AcpK is a bacterial acyl carrier protein involved in polyketide biosynthesis. The site addressed here was a mostly helical surface with an adjoining loop, and the binder was a nanobody (VHH) of 118 residues. Nothing was measured in the lab: every structure was computed, and every effect was judged from those predictions.

Target sequence: MKREEILPLIHEAIVEVLPELDGHDFQETDSLDALGANSMDRAEIVMIVLEAMNLEIPLVDTFGPQNLGELARHLADKTAVAR

Starting nanobody: EVQLVESGGGLVQPGGSLRLSCTASGMVSTFLSIGWYRQAPGNQRELAATINFEEIENYADSVKGRFTISRDKNTVYLQMNSLKPEDTAVYYCHLLLLRGRRKTEDYWGQGTQVTVSS

Modelled complex:
């Protein structure tokens, strides 16, 4: 999957876990922490995205990105390897 | 099935050091945190140190600066320096997994005795 396809999945997952952000204008420079996600929320958001991508990687392998854009790119790179 | 294998406890003199290890096996791809809780005789089990999947460390105030937690894949280590008699306890490895939306499971090791005595 390309990062452009993953960004909407991330946005949908954020709203599912943090419904108060419905209608929020997400920026690629936003971070999950700054949006109000605690560590449990962040784990749940990423798990939802991985499920939507049908990507079976450890949650710890999603760590590193500092913002939504980097997260989308990181996950896109993981799909290129999983082929 | 998840299994926790602990090692590293023992008897040391005050001021000494020990290093605990815990290896988690099985389906651990969804771990949220792993670390150590401790229980002294007559007390409740309390957090000593944990590290989460984002490598954020959490320490009890009583051990800050003396204990260091680290993780290498599915193995966690607790380096315990400047040990005091008050650190005497059974140390339990604890693993927290995310199993679904707002669903967690936790696993405990059998415990490793640490005794600090002259």
């Amino acid at each position: 999957m390309k990062r452009e396809e993953i960004l909407p999945l991330i946005h949908e997952a954020i709203v599912e876990v943090l419904p108060e952000l419905d209608g929020h204008d997400f920026q690629e420079t936003d971070s999950l922490d700054a949006l109000g996600a605690n560590s449990m929320d962040r784990a749940e958001i990423v798990m939802i995205v991985l499920e939507a991508m049908n990507l079976e990687i450890p949650l710890v392998d999603t760590f590193g990105p500092q913002n939504l854009g980097e997260l989308a790119r990181h996950l896109a790179d993981k799909t290129a390897v999983a082929r | 099935e998840v299994q926790l294998v602990e090692s590293g406890g023992g008897l040391v003199q005050p001021g000494g050091s020990l290093r605990l290890s815990c290896t988690a096996s099985g389906m651990v791809s969804t771990f949220l945190s792993i670390g150590w809780y401790r229980q002294a005789p007559g007390n409740q089990r309390e957090l000593a140190a944990t590290i989460n999947f984002e490598e954020i460390e959490n320490y009890a105030d009583s051990v800050k600066g003396r204990f260091t937690i680290s993780r290498d894949k599915n193995t966690v280590y607790l380096q315990m320096n400047s040990l005091k008699p008050e650190d005497t306890a059974v140390y339990y490895c604890h693993l927290l997994l995310l199993r679904g939306r707002r669903k967690t499971e936790d696993y405990w090791g059998q415990g490793t005795q640490v005794t600090v005595s002259s």

Numbering runs sequentially along each chain, not by an antibody scheme. The target's helices presented E16, V17, S39, M40, R42, A43, E44, V46, M47, L59, V60 and T62, and its loops added E56, I57, P58 and F63. At the start, the nanobody's CDR1 lay against target M40 and P58 to V60, CDR2 against R42, A43, L59 and F63, and CDR3 against E16, V17, A43, E44 and M47. Each variant was made from the best design so far, called the parent, and compared with it. All replacements were in the nanobody.

The first variant changed S to T at position 29 in CDR1 and G to L at position 100 in CDR3. My read of the prediction was a probable loss in affinity. S29 had rested on target P58 and hydrogen bonded to L59, backbone to backbone, while G100 had only grazed target M47. The variant could not be placed reliably, so contacts offered no explanation, and the parent stayed.

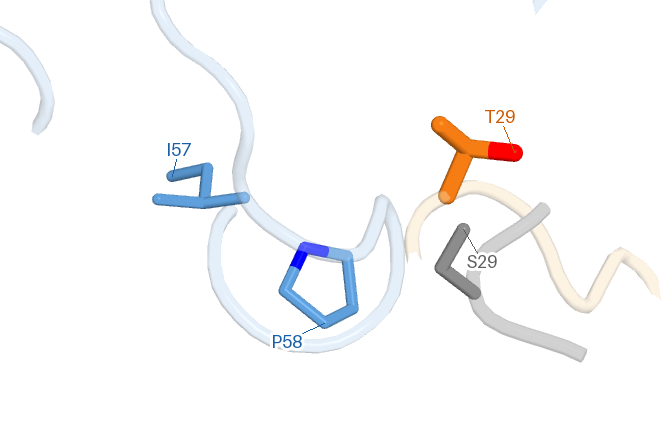
S to T at position 29 near target I57 and P58, with the old side chain gray, the new one orange and target residues blue. Dashes in these pictures mark polar contacts in a single prediction; a bond that most other predictions lack is treated as absent in the text.

With S to N at position 29 and F to W at position 53 in CDR2, the computed verdict for binding was improvement. N29 kept the serine's contacts. Like the phenylalanine, W53 lay against target A43 and L59, but it also reached R42 and hydrogen bonded to S39, including its backbone. Binder E54 gained a bond to S39 too. Tryptophan's larger ring and NH donor may have helped, though neither replacement was tested alone. This variant became the parent.

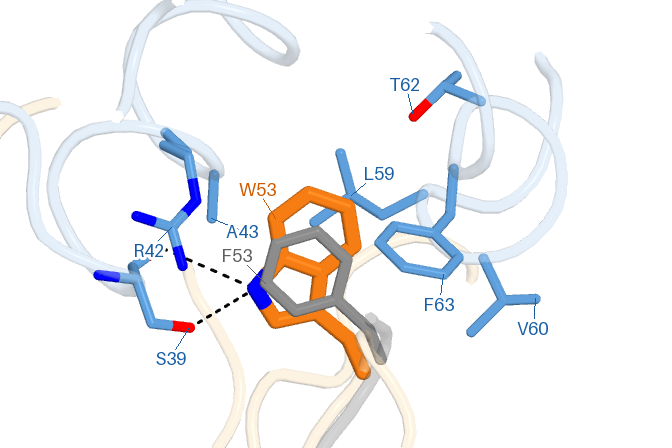
F to W at position 53, among target S39, R42, A43, L59 and F63.

Predicted binding with L to V at position 32 in CDR1 and G to I at position 100 worsened. V32 still met target M40, but I100 made no lasting contact where glycine had brushed M47. Binder T30 gained contact with target M47, while hydrogen bonds from W53 to target S39 and from R101 to the target E16 backbone were lost. This suggested a small shift in the fit, and the pair was dropped.

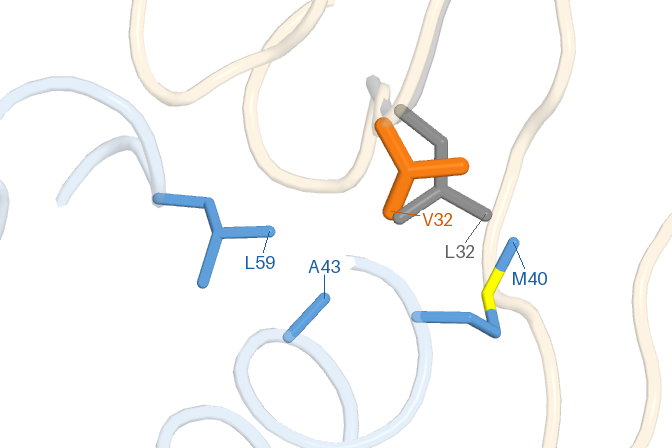
L to V at position 32, beside target M40, A43 and L59.

Combining E to Q at position 54 in CDR2 with G to I at position 100 was predicted to be strongly unfavorable. E54 had formed a salt bridge with target R42, hydrogen bonded to S39 and leaned on F63. Glutamine lacks the charge for that bridge, but with no dependable model of the complex, the replacements' effects could not be separated. Neither was kept.

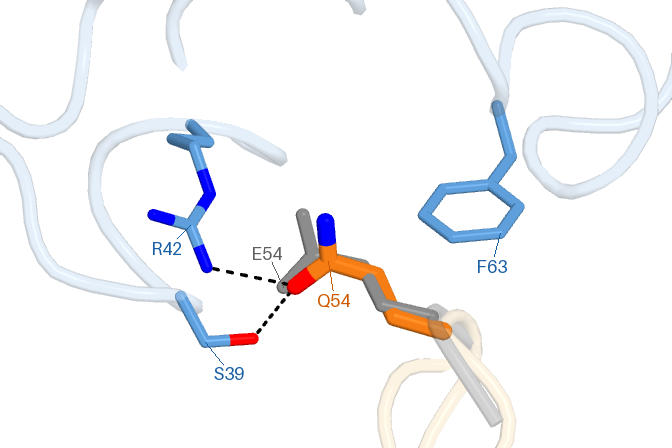
E to Q at position 54, near target S39, R42 and F63.

For W to Q at position 53 with R to W at position 102 in CDR3, the models pointed to a large loss in affinity. The first removed the ring lying on target R42, A43 and L59. The second removed a positive charge from a residue whose backbone bonded to target E44. Either could have mattered, and no credible binding arrangement emerged to settle it. The parent was retained.

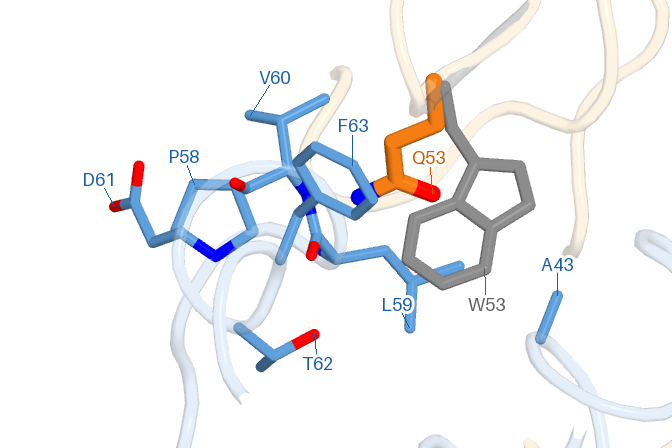
W to Q at position 53, overlaid on the parent's pose, with target A43, L59, V60 and F63.

When L to D at position 98 in CDR3 was introduced, the predicted verdict was severe impairment. L98 had nestled against target A43, E44 and M47, and the variant had no reliable placement. Aspartate probably failed twice over, giving up hydrophobic contact and bringing a negative charge next to target E44. Leucine stayed.

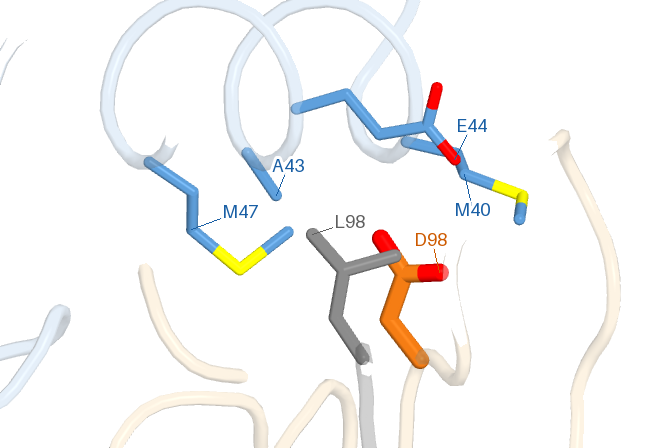
L to D at position 98, facing target M40, A43, E44 and M47.

Modelled binding with L to A at position 32 and R to L at position 102 worsened sharply. Alanine offered target M40 little side chain, and leucine removed the positive charge near target E44. Both were plausible costs, but the complex was too uncertain to show which counted. The pair was discarded.

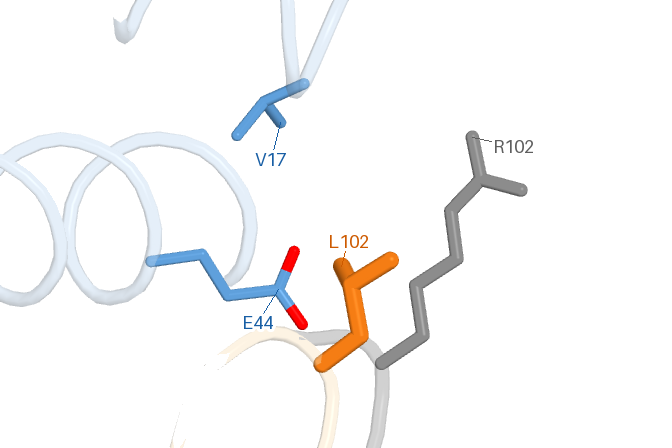
R to L at position 102, near target V17 and E44.

W to V at position 53 was about neutral for predicted binding. Valine gave up the contacts with target S39, R42 and A43, and binder E54 also lost its bond to S39. Instead, V53 sat against target L59, V60 and F63. Hydrophobic contact there apparently compensated, so tryptophan's hydrogen bonds were not essential. With no gain, the parent kept W53.

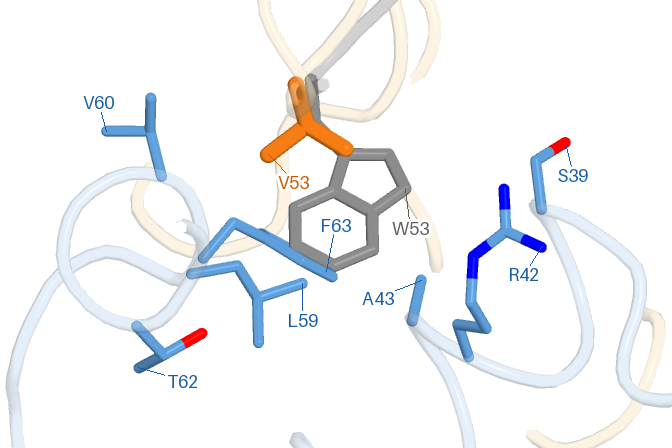
W to V at position 53, among target S39, R42, A43, L59, V60 and F63.

My read of the models for F to L at position 31 in CDR1 and E to Y at position 54 was a probable loss in affinity. F31 had pressed on target V60, whereas L31 only skimmed L59 and V60. Y54 lay against target R42 and F63 without the salt bridge or the bond to S39. Binder W53 also lost a bond to target S39, and R101 stopped resting against target E16. The missing polar contacts were a likely cause, and the parent stood.

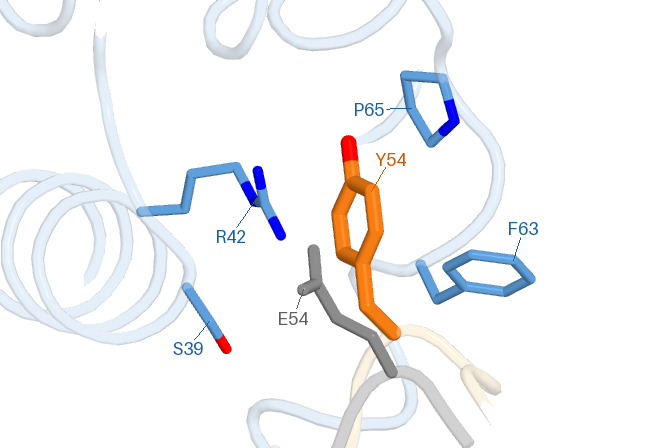
E to Y at position 54, beside target S39, R42, F63 and P65.

Once F to M at position 31 was introduced, the computed verdict was improvement. M31 touched target L59 and V60 only lightly, but framework residue R71 of the binder now settled against V60. Binder R101 lost its salt bridge to target E16. The flexible methionine may have made room for R71, although the contacts did not clearly explain the gain. This variant became the parent.

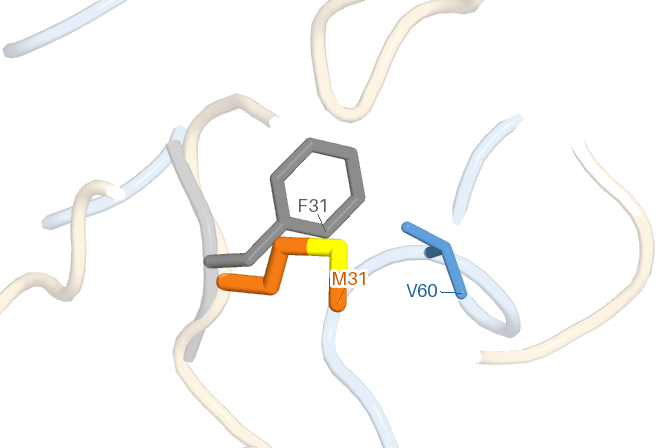
F to M at position 31, next to target V60.

Predicted binding with T to L at position 30 and L to V at position 32, both in CDR1, improved. T30 had only grazed target M47 and L59, while L30 sat firmly against M47, a good match of nonpolar side chains. V32 kept the contact with target M40, and binder N52 gained a hydrogen bond to target S39. V32 had now appeared in both a loss and a gain, so its effect probably depended on the accompanying changes. Both replacements passed into the new parent.

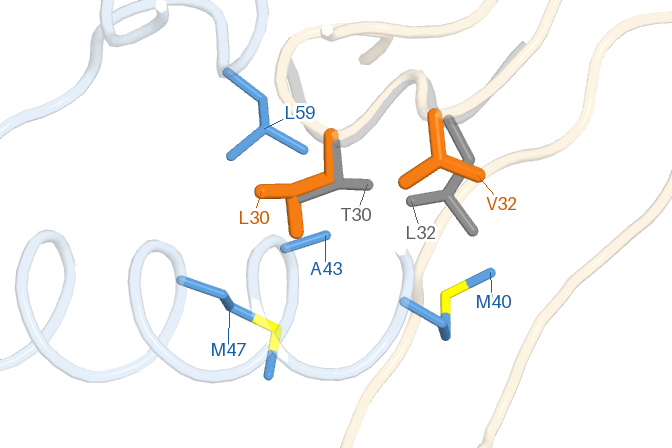
T to L at position 30 and L to V at position 32, with target M40, A43, M47 and L59.

E to Q at position 54, this time alone, was strongly unfavorable for predicted binding. Q54 still touched target R42 and F63, but the salt bridge became a hydrogen bond and the bond to S39 disappeared. Binder W53 lost contact with target F63, while R102 gained a bond to the target V17 backbone. Because glutamine is nearly the same shape as glutamate, the charge was probably what mattered. E54 stayed.

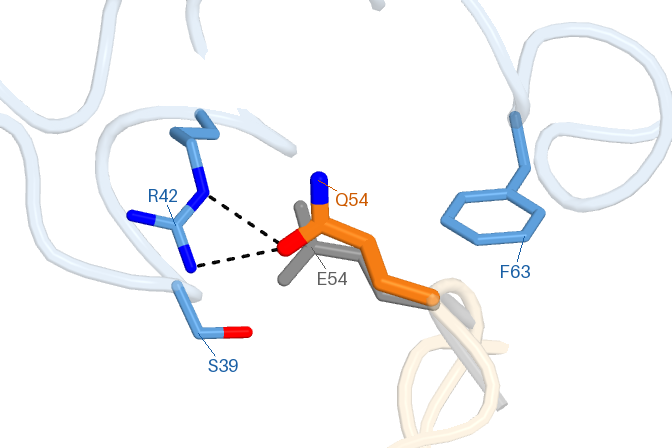
E to Q at position 54, facing target S39, R42 and F63.

For G to L at position 100 with R to Y at position 101 in CDR3, the prediction suggested a large loss in affinity. R101 had lain along target E16 and V17 and bonded to the E16 backbone, whereas Y101 merely brushed E44. There were gains: L100 met target M47, I48 and E51, L98 reached target M40, and R102 formed a salt bridge with target E44 and a bond to the V17 backbone. These apparently could not offset losing R101's hold and binder T104's contact with target M40. The parent was unchanged.

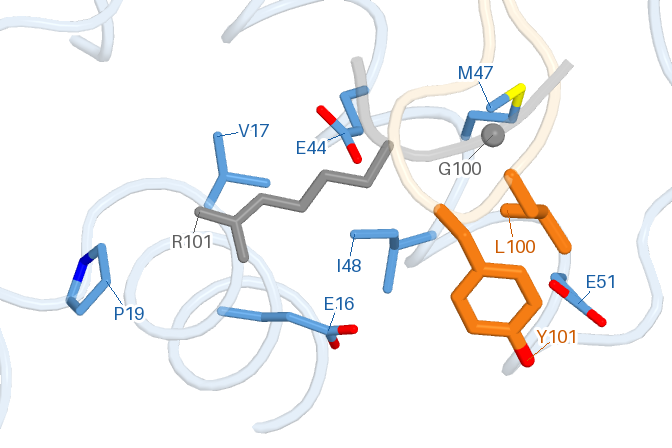
G to L at position 100 and R to Y at position 101, with target E16, V17, E44, M47, I48 and E51.

With R to N at position 101 and T to S at position 104, also in CDR3, the modelled verdict was severe impairment. Neither new residue kept a stable contact, and binder W53 left target F63. Asparagine was presumably too short to reach target E16 and V17, and serine lacked the methyl group with which threonine could meet target M40. Both were dropped.

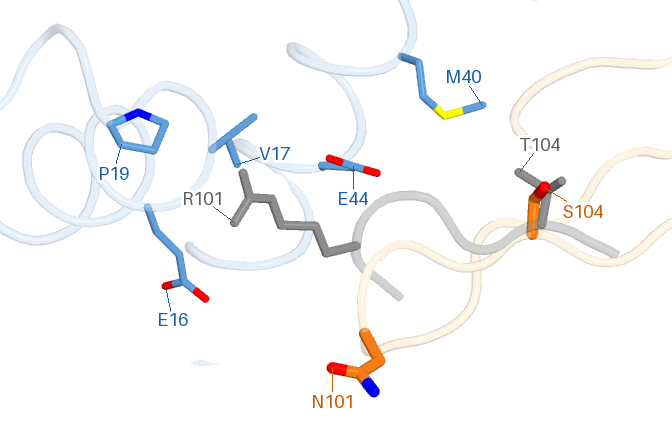
R to N at position 101 and T to S at position 104, with target E16, V17, M40 and E44.

Computed binding with L to M at position 30 and E to Y at position 54 worsened greatly. M30 kept the contact with target M47 and added L59. Y54 again touched target R42 and F63 without glutamate's polar bonds, and binder W53 lost F63. Position 54 seemed the likelier cause, and the parent remained.

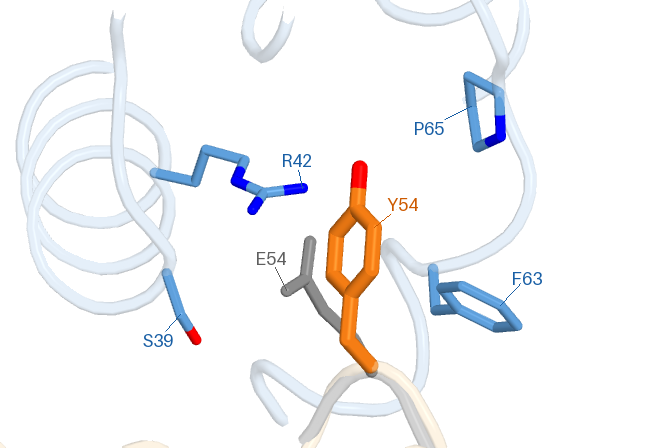
E to Y at position 54, near target S39, R42, F63 and P65.

M to F at position 31 together with L to Y at position 98 was predicted to be strongly unfavorable. The first undid an earlier gain near target V60, and the second put a bulky ring where leucine had fitted against target A43, E44 and M47. Crowding was possible, but no trustworthy complex was available to show it. Neither was carried forward.

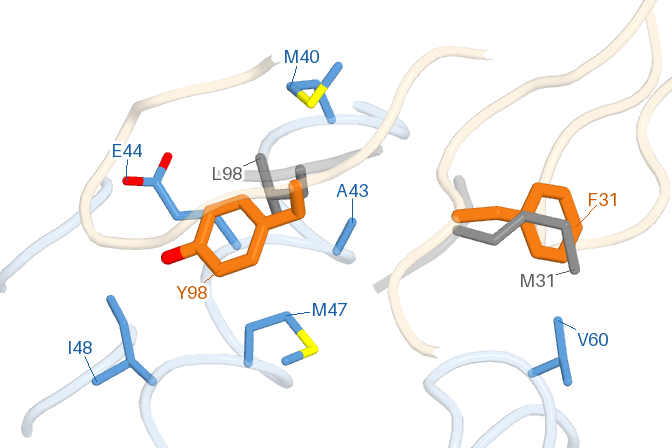
M to F at position 31 and L to Y at position 98, with target A43, E44, M47 and V60.

My read of the prediction for E to V at position 54 and T to S at position 104 was a probable large loss in affinity. Short and uncharged, V54 kept only the contact with target F63. S104 made slight contact with target M40, and binder N52 lost its bond to target S39. The polar network around S39 and R42 appeared to have come apart, and the parent was kept.

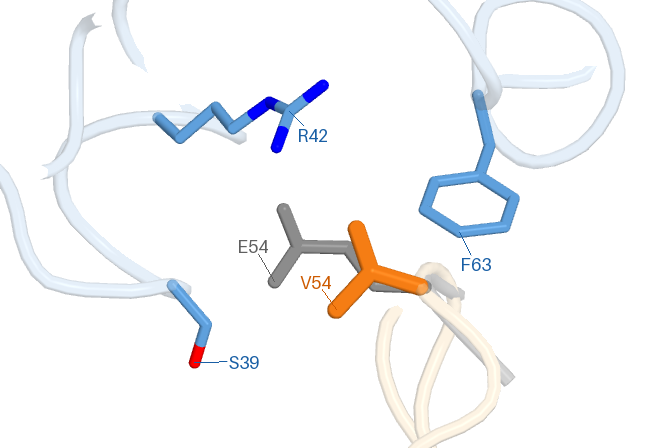
E to V at position 54, beside target S39, R42 and F63.

When E to L at position 54 was introduced, the predicted verdict was impairment. L54 lay against target S39, R42 and F63 but could form neither the hydrogen bond nor the salt bridge, and binder W53 lost contact with F63. Filling the space was evidently not enough, so glutamate stayed.

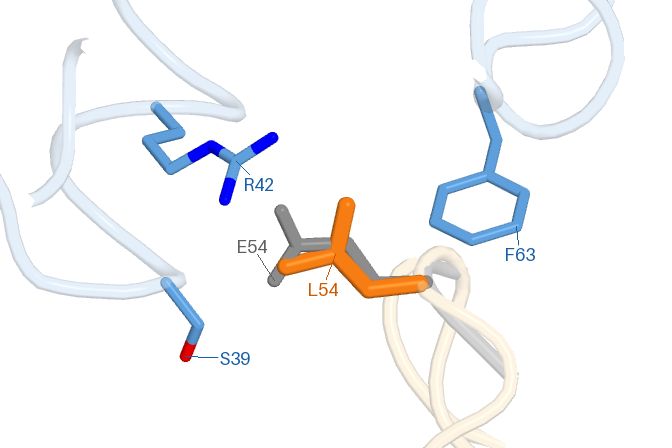
E to L at position 54, among target S39, R42 and F63.

The best design carried S to N at position 29, T to L at 30, F to M at 31, L to V at 32 and F to W at 53. It was predicted to bind far better than the start, with a confidently modelled interface.

Final nanobody: EVQLVESGGGLVQPGGSLRLSCTASGMVNLMVSIGWYRQAPGNQRELAATINWEEIENYADSVKGRFTISRDKNTVYLQMNSLKPEDTAVYYCHLLLLRGRRKTEDYWGQGTQVTVSS

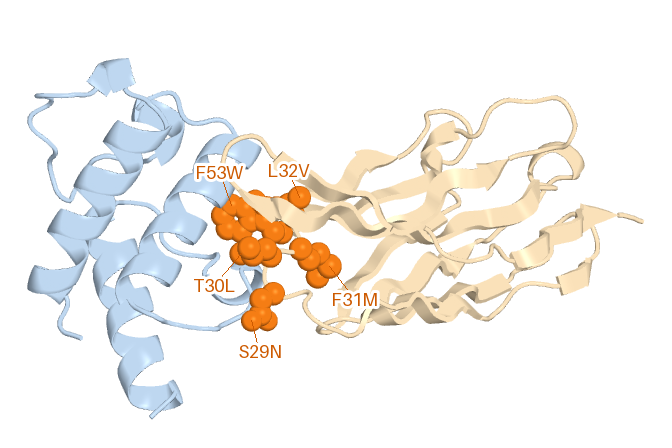
The whole final complex, with the target pale blue, the binder pale orange and side chains that differ from the start as orange spheres.

Overall, the predictions favored a hydrophobic center flanked by charged side chains. In the center, they favored binder L98 against target A43 and M47, L30 against M47, and V32 and T104 against M40. Binder position 53 suited a hydrophobic residue on target L59 and F63, with valine doing about as well as tryptophan. Methionine beat phenylalanine at position 31 despite little direct contact, and N29 preserved the backbone bond to target L59. On one flank, binder E54 paired with target R42 and S39, and every variant that replaced it fared worse. On the other, the long, basic R101 and R102 faced target E16, V17 and E44.

The clearest things to avoid were removing the negative charge at binder position 54 and adding one at position 98. Variants that replaced either CDR3 arginine, enlarged G100 or trimmed T104 also lost predicted affinity, though each carried a second replacement, so those warnings were less certain.